A minibinder against the bacterial thioesterase YigI

The binder covers a stretch of β-sheet on YigI, a bacterial medium/long-chain acyl-CoA thioesterase, along with a loop between strands, parts of neighboring helices and the C-terminal tail. The starting design is a 69-residue minibinder that meets this surface with two helices and a terminal loop. All structures here are computed, and every change in binding is a prediction drawn from the modelled interface, not a measurement.

Target sequence: MIVSDADYELKVRSSFDKQNLMKTLGAQLVAVGPGTCEIELPFSSSLGQQHGFLHAGATTSIADSAAGYAAYTLTPKGSSVLTTELKINLLSPAQGERFFARAEVLKAGKTLTVVTSKVFAVQKGQEKLCAFLTASIMTVPHAETI

Starting binder sequence: SDDDDDDLSSGSLEGRERRYARIIRDFRRIARELKKKHGGKDPEETERIYLAALRLAMAKHGITNYTIH

In silico complex, binder last:
């Protein structure tokens, strides 16, 4: 993947730091690259459903944010990205000490970028894929190009 | 011999790209109109104008909820 904005990592980190939901969840931005983004979420009982697994809402939130930021790395300076559609498949119990959402762009277009995001549960050093998300990301152009 | 079971205009990747392109075209038109009426005197007002234009363009095409990253 080729970036058009040399400051892509800085813009992603700046946006992530302003995401109140990521703060509420305790999520951390751990890696950003061309067309990729990785978000870590430590498990907390406050994020658990009634049987102690990570609630699907938390799983979906980190998967979607990782997908949006993966797309954001490839967009021109000053543009914005929006998730307009997503689908998540919950593949196995989200049981673990921490979770990683790893997103990568599947196809980058001028207006539509398709992104995949995989969520892994980590327990005792072992990773298991627990969810798979696809997202449609719309790119909105920079205001100065109008 | 071809099945007529495929509607590529609304659900396909190509159809979704065309829909987004129409939204962007409307966004640019609305943004120009609002900027002409209200004047872009400073960056904050210009940003508010563009966000309003985006909301109007998205709503025109039935998209009223989305996540900005």
């Amino acid at each position: 993947m080729i970036v058009s904005d040399a400051d892509y990592e800085l813009k992603v980190r700046s946006s992530f730091d302003k995401q109140n939901l990521m703060k509420t969840l305790g999520a951390q931005l751990v890696a950003v690259g061309p067309g990729t983004c990785e978000i870590e979420l430590p498990f907390s009982s406050s994020l658990g459903q009634q049987h102690g697994f990570l609630h699907a809402g938390a799983t979906t939130s980190i998967a979607d944010s990782a997908a949006g930021y993966a797309a954001y790395t490839l967009t021109p300076k000053g543009s914005s990205v929006l998730t307009t559609e997503l689908k998540i498949n919950l593949l196995s119990p989200a049981q673990g000490e921490r979770f990683f959402a790893r997103a990568e762009v599947l196809k980058a277009g001028k207006t539509l970028t398709v992104v995949t995001s995989k969520v892994f549960a980590v327990q005792k050093g072992q990773e298991k894929l627990c969810a798979f998300l696809t997202a449609s990301i719309m790119t909105v152009p920079h205001a100065e190009t109008i | 011999s071809d099945d007529d079971d495929d509607d590529l205009s609304s659900g396909s990747l190509e159809g979704r790209e065309r829909r987004y392109a129409r939204i962007i075209r409307d966004f640019r038109r609305i943004a120009r109109e609002l900027k002409k009426k209200h004047g872009g005197k400073d960056p904050e007002e210009t940003e508010r104008i563009y966000l309003a234009a985006l909301r109007l363009a998205m709503a025109k095409h039935g998209i009223t909820n989305y996540t900005i990253h």

At the outset, the binder's first helix runs from target K107 and L112 across M138 to the tail. Its second helix covers target L82 and V140, and its terminal loop makes backbone hydrogen bonds with the target strand at V81 and T83. Each round mutates the running best, and only improvements are carried forward.

Round 1 pairs A21I with F27Y, both in the first helix, and predicted affinity is about the same. Isoleucine, like alanine, only grazes target T111. The tyrosine keeps the phenylalanine's contacts with target V140 and I146 but loses P141. Neither larger side chain finds a new partner, and neither is kept.

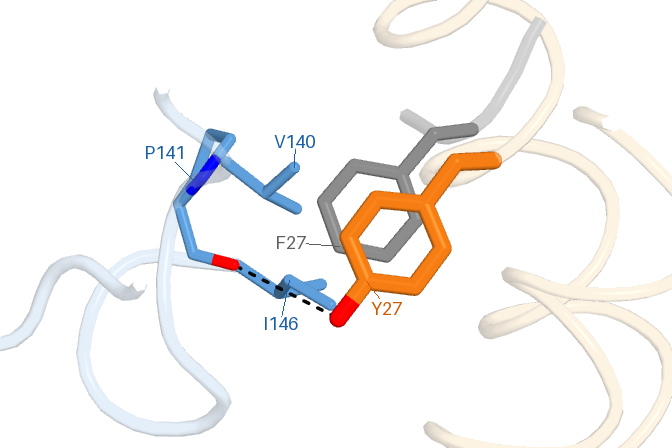
F27Y beside target V140, P141 and I146, with the old side chain in gray, the new one in orange and target residues in blue. Each close-up shows one of several predicted models, with close polar atoms joined by dashes; some don't hold up in repeat predictions, and the text doesn't count them.

In round 2, Y20F leaves predicted binding essentially unchanged. This first-helix ring still lies against target T84, T111, L112 and M138, although without its hydroxyl it cannot hydrogen-bond to T84. That bond therefore seems to add little, as often happens when water can serve the same polar groups. Tyrosine stays.

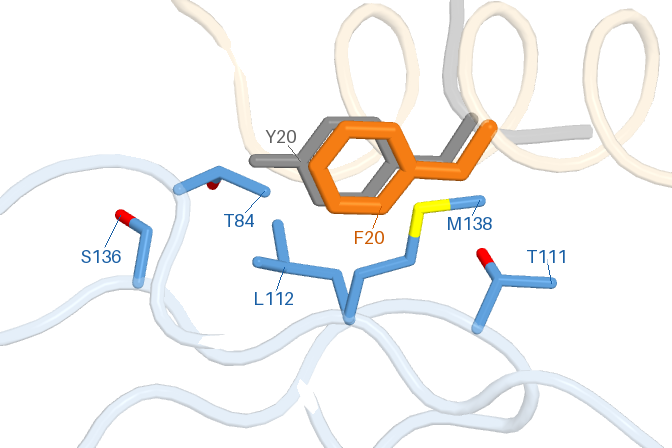
Y20F among target T84, T111, L112 and M138.

Round 3 tries E17M in the first helix, which is disfavored by the calculation. Both side chains rest against target L112, so replacing a carboxylate with a hydrophobic group brings no new partner. Elsewhere, binder I24 gains target V140 while binder A31 loses target I146. These shifts do not clearly explain the decline.

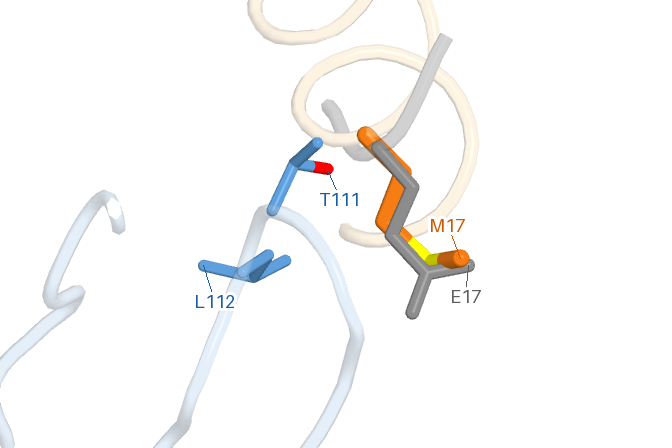
E17M next to target T111 and L112.

Round 4 combines R16H and H69W, and predicted affinity is lower. In the first helix, R16 forms a salt bridge with target E85 and a hydrogen bond to S136; the shorter, mostly neutral histidine makes neither. At the binder's C-terminus, tryptophan keeps the hydrogen bonds to target V81 and T83 and gains target S65, but loses S15 and L82. Either mutation could be responsible, and both are discarded.

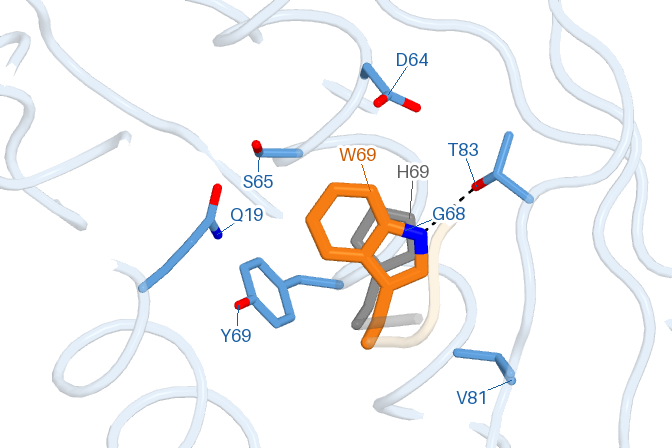
H69W among target D64, S65, G68, Y69, V81 and T83.

Y50F and I68M, made together in round 5, are predicted to boost binding. Position 50, in the second helix, gives up a hydrogen bond to the backbone of target A143, but its ring now meets V140 as well as A143, a plausible nonpolar setting for phenylalanine. In the terminal loop, methionine touches target L82 as isoleucine did. This round cannot divide the credit, and both mutations enter the running best.

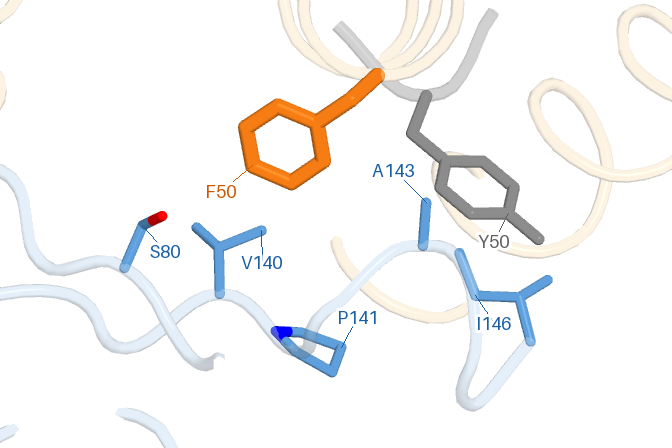
Y50F near target V140, P141 and A143.

Round 6 introduces A31R in the first helix, and the calculation favors it. Alanine touched only target I146. Arginine reaches the backbone of target H142 with a hydrogen bond and lies along E144, forming a salt bridge, while binder E47 gains a hydrogen bond to H142. A long cationic donor appears to suit the tail's exposed carbonyls and acidic side chain, despite some lost packing around target V140. R31 is carried forward.

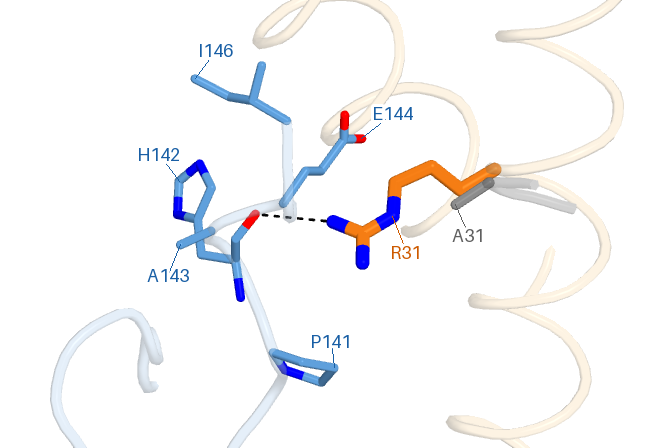
A31R alongside target H142, E144 and I146.

With R31Q in round 7, predicted affinity is lower. Glutamine merely brushes target A143, and the links to H142 and E144 disappear, including the hydrogen bond from binder E47. Polarity alone seems insufficient without arginine's reach and charge, so R31 remains.

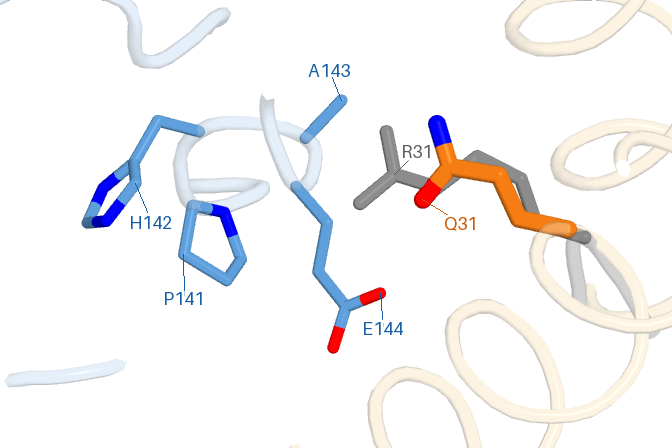
R31Q alongside target H142, A143 and E144.

Round 8 makes A21V, which is predicted to diminish binding. Either residue has only a glancing contact with target T111, and nearby binder I24 trades target V140 for T111. The contacts offer little explanation. Valine is a poorer helix former than alanine, but the similarly branched isoleucine was tolerated alongside F27Y, so the cause stays uncertain.

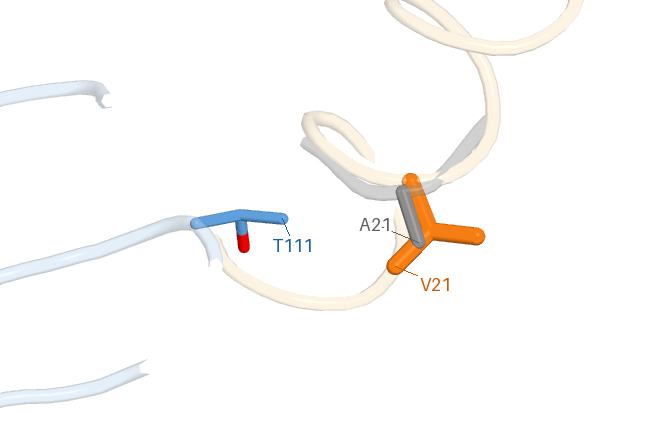
A21V next to target T111.

In round 9, I24V and N65S together give higher predicted affinity. The smaller valine in the first helix keeps target P141 but releases M138 and V140. Serine in the terminal loop just reaches target T84, where asparagine had no lasting contact. Meanwhile, binder E17 and R28 gain hydrogen bonds to the target backbone at K110 and I146, respectively. The benefit may come from a small resettling of the helix, though neither mutation is tested alone. Both are kept.

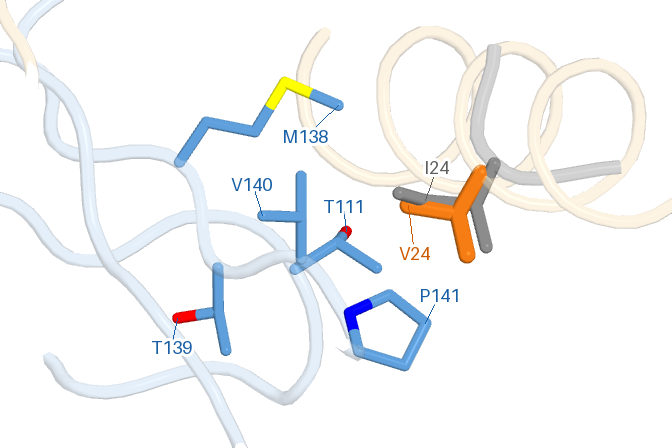
I24V facing target M138, V140 and P141.

Round 10 joins E17D with F50Y, and the pair is strongly disfavored by the calculation. Aspartate actually adds hydrogen bonds to target T111 and L112, whereas tyrosine keeps target H142 but loses V140. Binder R31 also loses a hydrogen bond to the backbone of target P141. Extra hydrogen bonds in one place evidently do not guarantee a better interface overall.

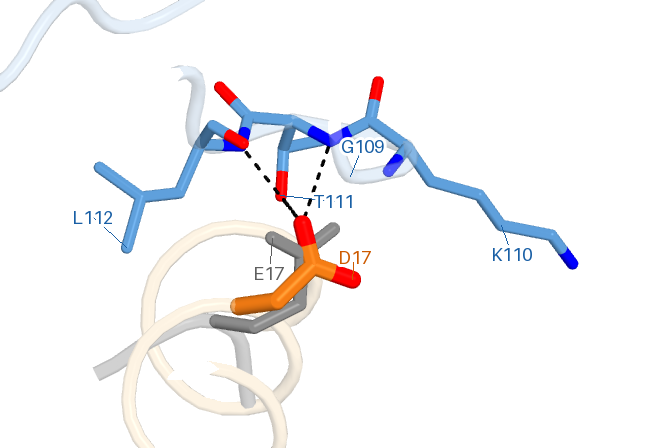
E17D against target G109, K110, T111 and L112.

L13I, in round 11, makes no appreciable difference to predicted affinity. This first-helix position stays against target K107 and exchanges L112 for V114. One aliphatic contact apparently stands in for another, and the running best retains leucine.

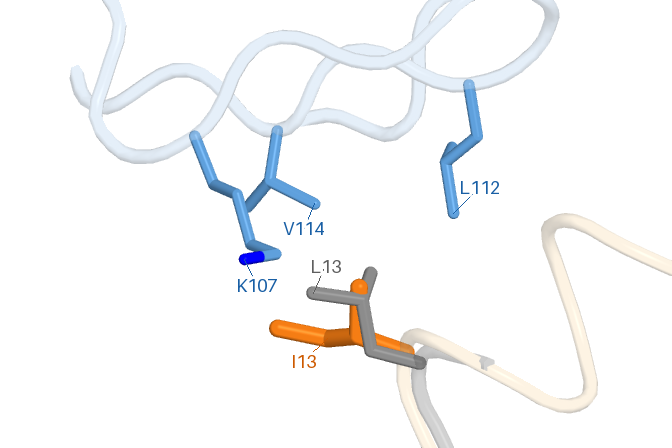
L13I near target K107, L112 and V114.

Round 12 tests F50L, and predicted affinity is far lower. Leucine still touches target H142 but no longer V140. Binder F27 and R28 also come away from target P141, and R28 loses its hydrogen bond to I146. The broad phenyl ring may help seat the target's tail against both helices in a way that leucine cannot.

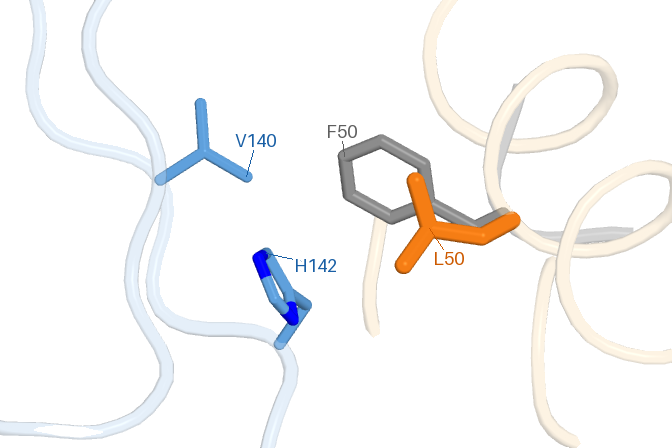
F50L beside target V140 and H142.

In round 13, H69K is predicted to diminish binding sharply. Lysine gains a salt bridge with target D64 and preserves the hydrogen bonds to V81 and T83. It loses histidine's contacts with target Y69 and L82, however, along with a backbone hydrogen bond to S15. The fit of the compact ring seems to matter more here than a complementary charge.

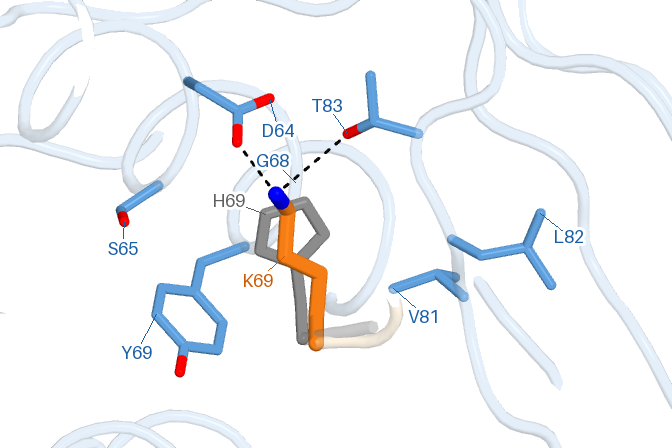
H69K among target D64, Y69, V81, L82 and T83.

Round 14 makes R16H alone, and the calculation disfavors it. The salt bridge to target E85 and the hydrogen bond to S136 vanish again, leaving only faint contact with E85 and L112. The position appears to need a long, positive side chain. This loss could also account for round 4, so the effect of H69W remains unresolved.

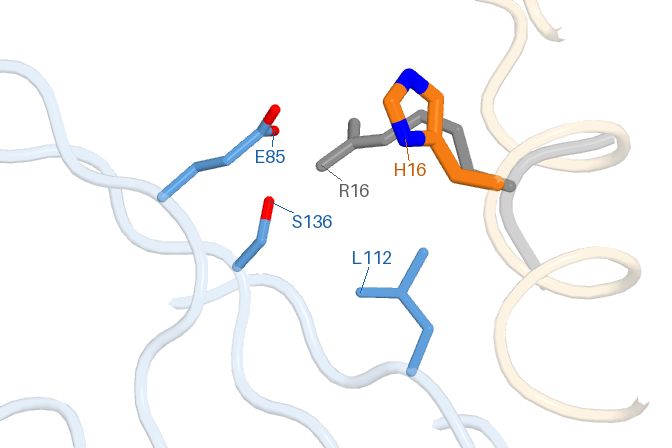
R16H facing target E85, L112 and S136.

Round 15 brings L13Y, which is predicted to boost binding. Tyrosine spans target K107, L112 and V114, whereas leucine and isoleucine each covered only part of that patch. It also hydrogen-bonds to the target backbone at G109 and L112. A broad ring with a polar tip likely suits this meeting of nonpolar side chains and accessible backbone. Y13 joins the running best.

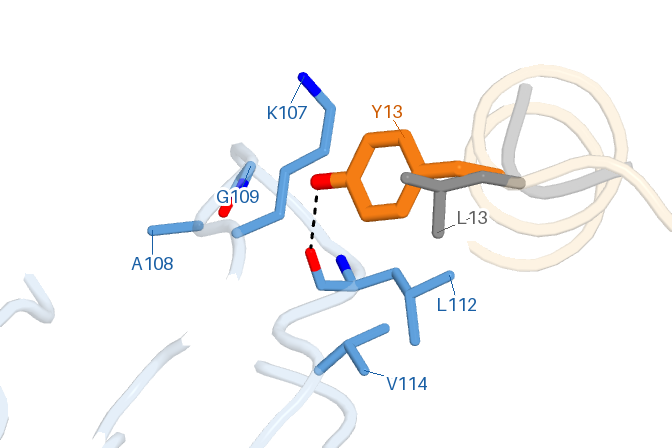
L13Y near target K107, G109, L112 and V114.

For R28F with T67Q, in round 16, predicted affinity is lower. In the first helix, phenylalanine spreads along target P141 through E144 but forfeits arginine's hydrogen bond to the I146 backbone, and binder R31 loses its bond to target P141. Glutamine in the terminal loop preserves the backbone pairing with target T83. The lost tail bonds are a plausible cause, although the mutations are not separated. Neither is kept.

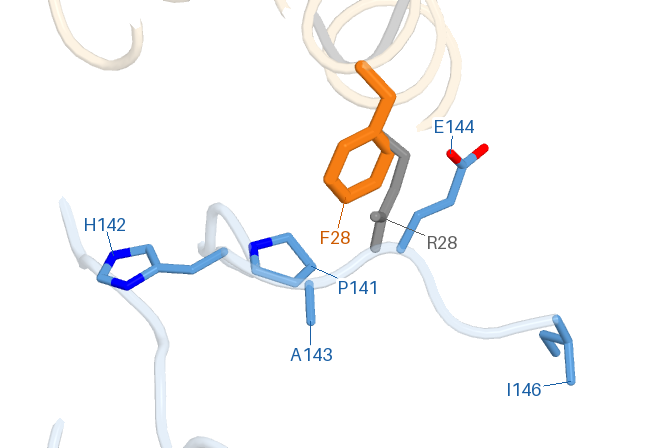
R28F along target P141, H142, A143, E144 and I146.

R31I, in round 17, is disfavored by the calculation. Isoleucine makes nonpolar contact with target A143 and I146, but arginine's hydrogen bonds to the P141 and H142 backbone are gone, as is its contact with E144. Alanine and glutamine also lacked these interactions, which supports the view that they underlie arginine's advantage.

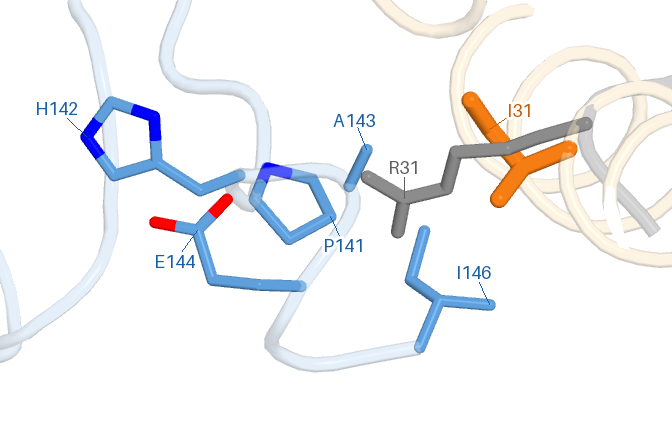
R31I alongside target P141, H142, A143, E144 and I146.

Round 18 makes F50Y by itself, and it is predicted to diminish binding. Tyrosine hydrogen-bonds to target S80 and the P141 backbone but leaves V140, while binder R28 and R31 lose their bonds to target I146 and P141, respectively. Of the residues tried here, only phenylalanine lies against V140, which may explain the preference. The decline is milder than in round 10, suggesting that E17D added to that loss, though the running best has since changed.

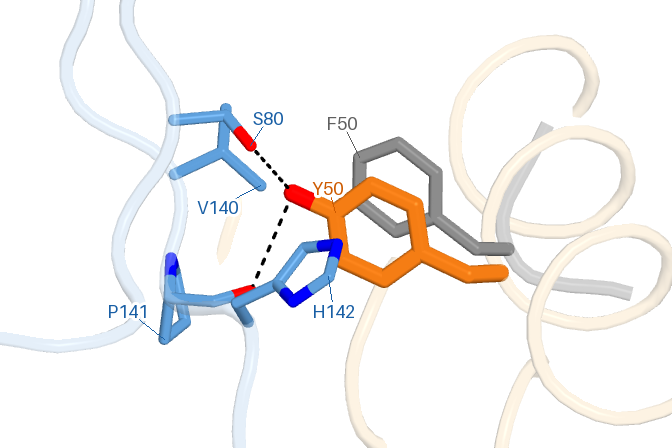
F50Y near target S80, V140, P141 and H142.

The best design overall emerges from round 15 and carries L13Y, I24V, A31R, Y50F, N65S and I68M. Its predicted affinity is far higher than that of the starting design, and its interface is modelled with confidence.

Final binder sequence: SDDDDDDLSSGSYEGRERRYARIVRDFRRIRRELKKKHGGKDPEETERIFLAALRLAMAKHGITSYTMH

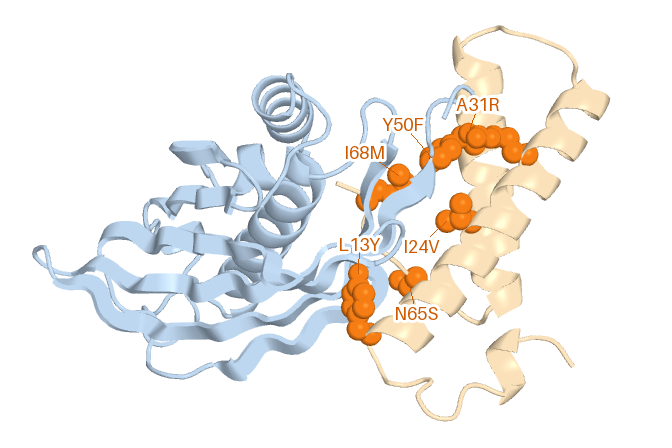
The final complex, with the target in pale blue, the binder in pale orange and side chains that differ from the start as orange spheres.

The predictions favor a binder that combines aromatic packing with hydrogen bonds to YigI's exposed backbone. Along the first helix, they prefer tyrosine at 13 over target K107, L112 and V114, arginine at 16 facing target E85, and glutamate at 17 beside the loop around target K110. Either tyrosine or phenylalanine serves at 20, over target M138. The target's tail is best met by phenylalanine at binder position 50 and arginine at 31, and probably arginine at 28. The binder's terminal loop does best retaining histidine at 69, with its backbone paired to target V81 and T83. Binder V24, S65 and M68 belong to favored pairs of mutations, but their individual value is unknown.

The predictions weigh most heavily against leucine at 50, lysine at 69 and the pairing of aspartate at 17 with tyrosine at 50. They also disfavor histidine at 16, methionine at 17, valine at 21, tyrosine alone at 50 and shorter neutral residues at 31. On this surface, a new salt bridge or hydrogen bond is predicted to be a poor trade when it costs the ring contacts at binder position 50 or 69.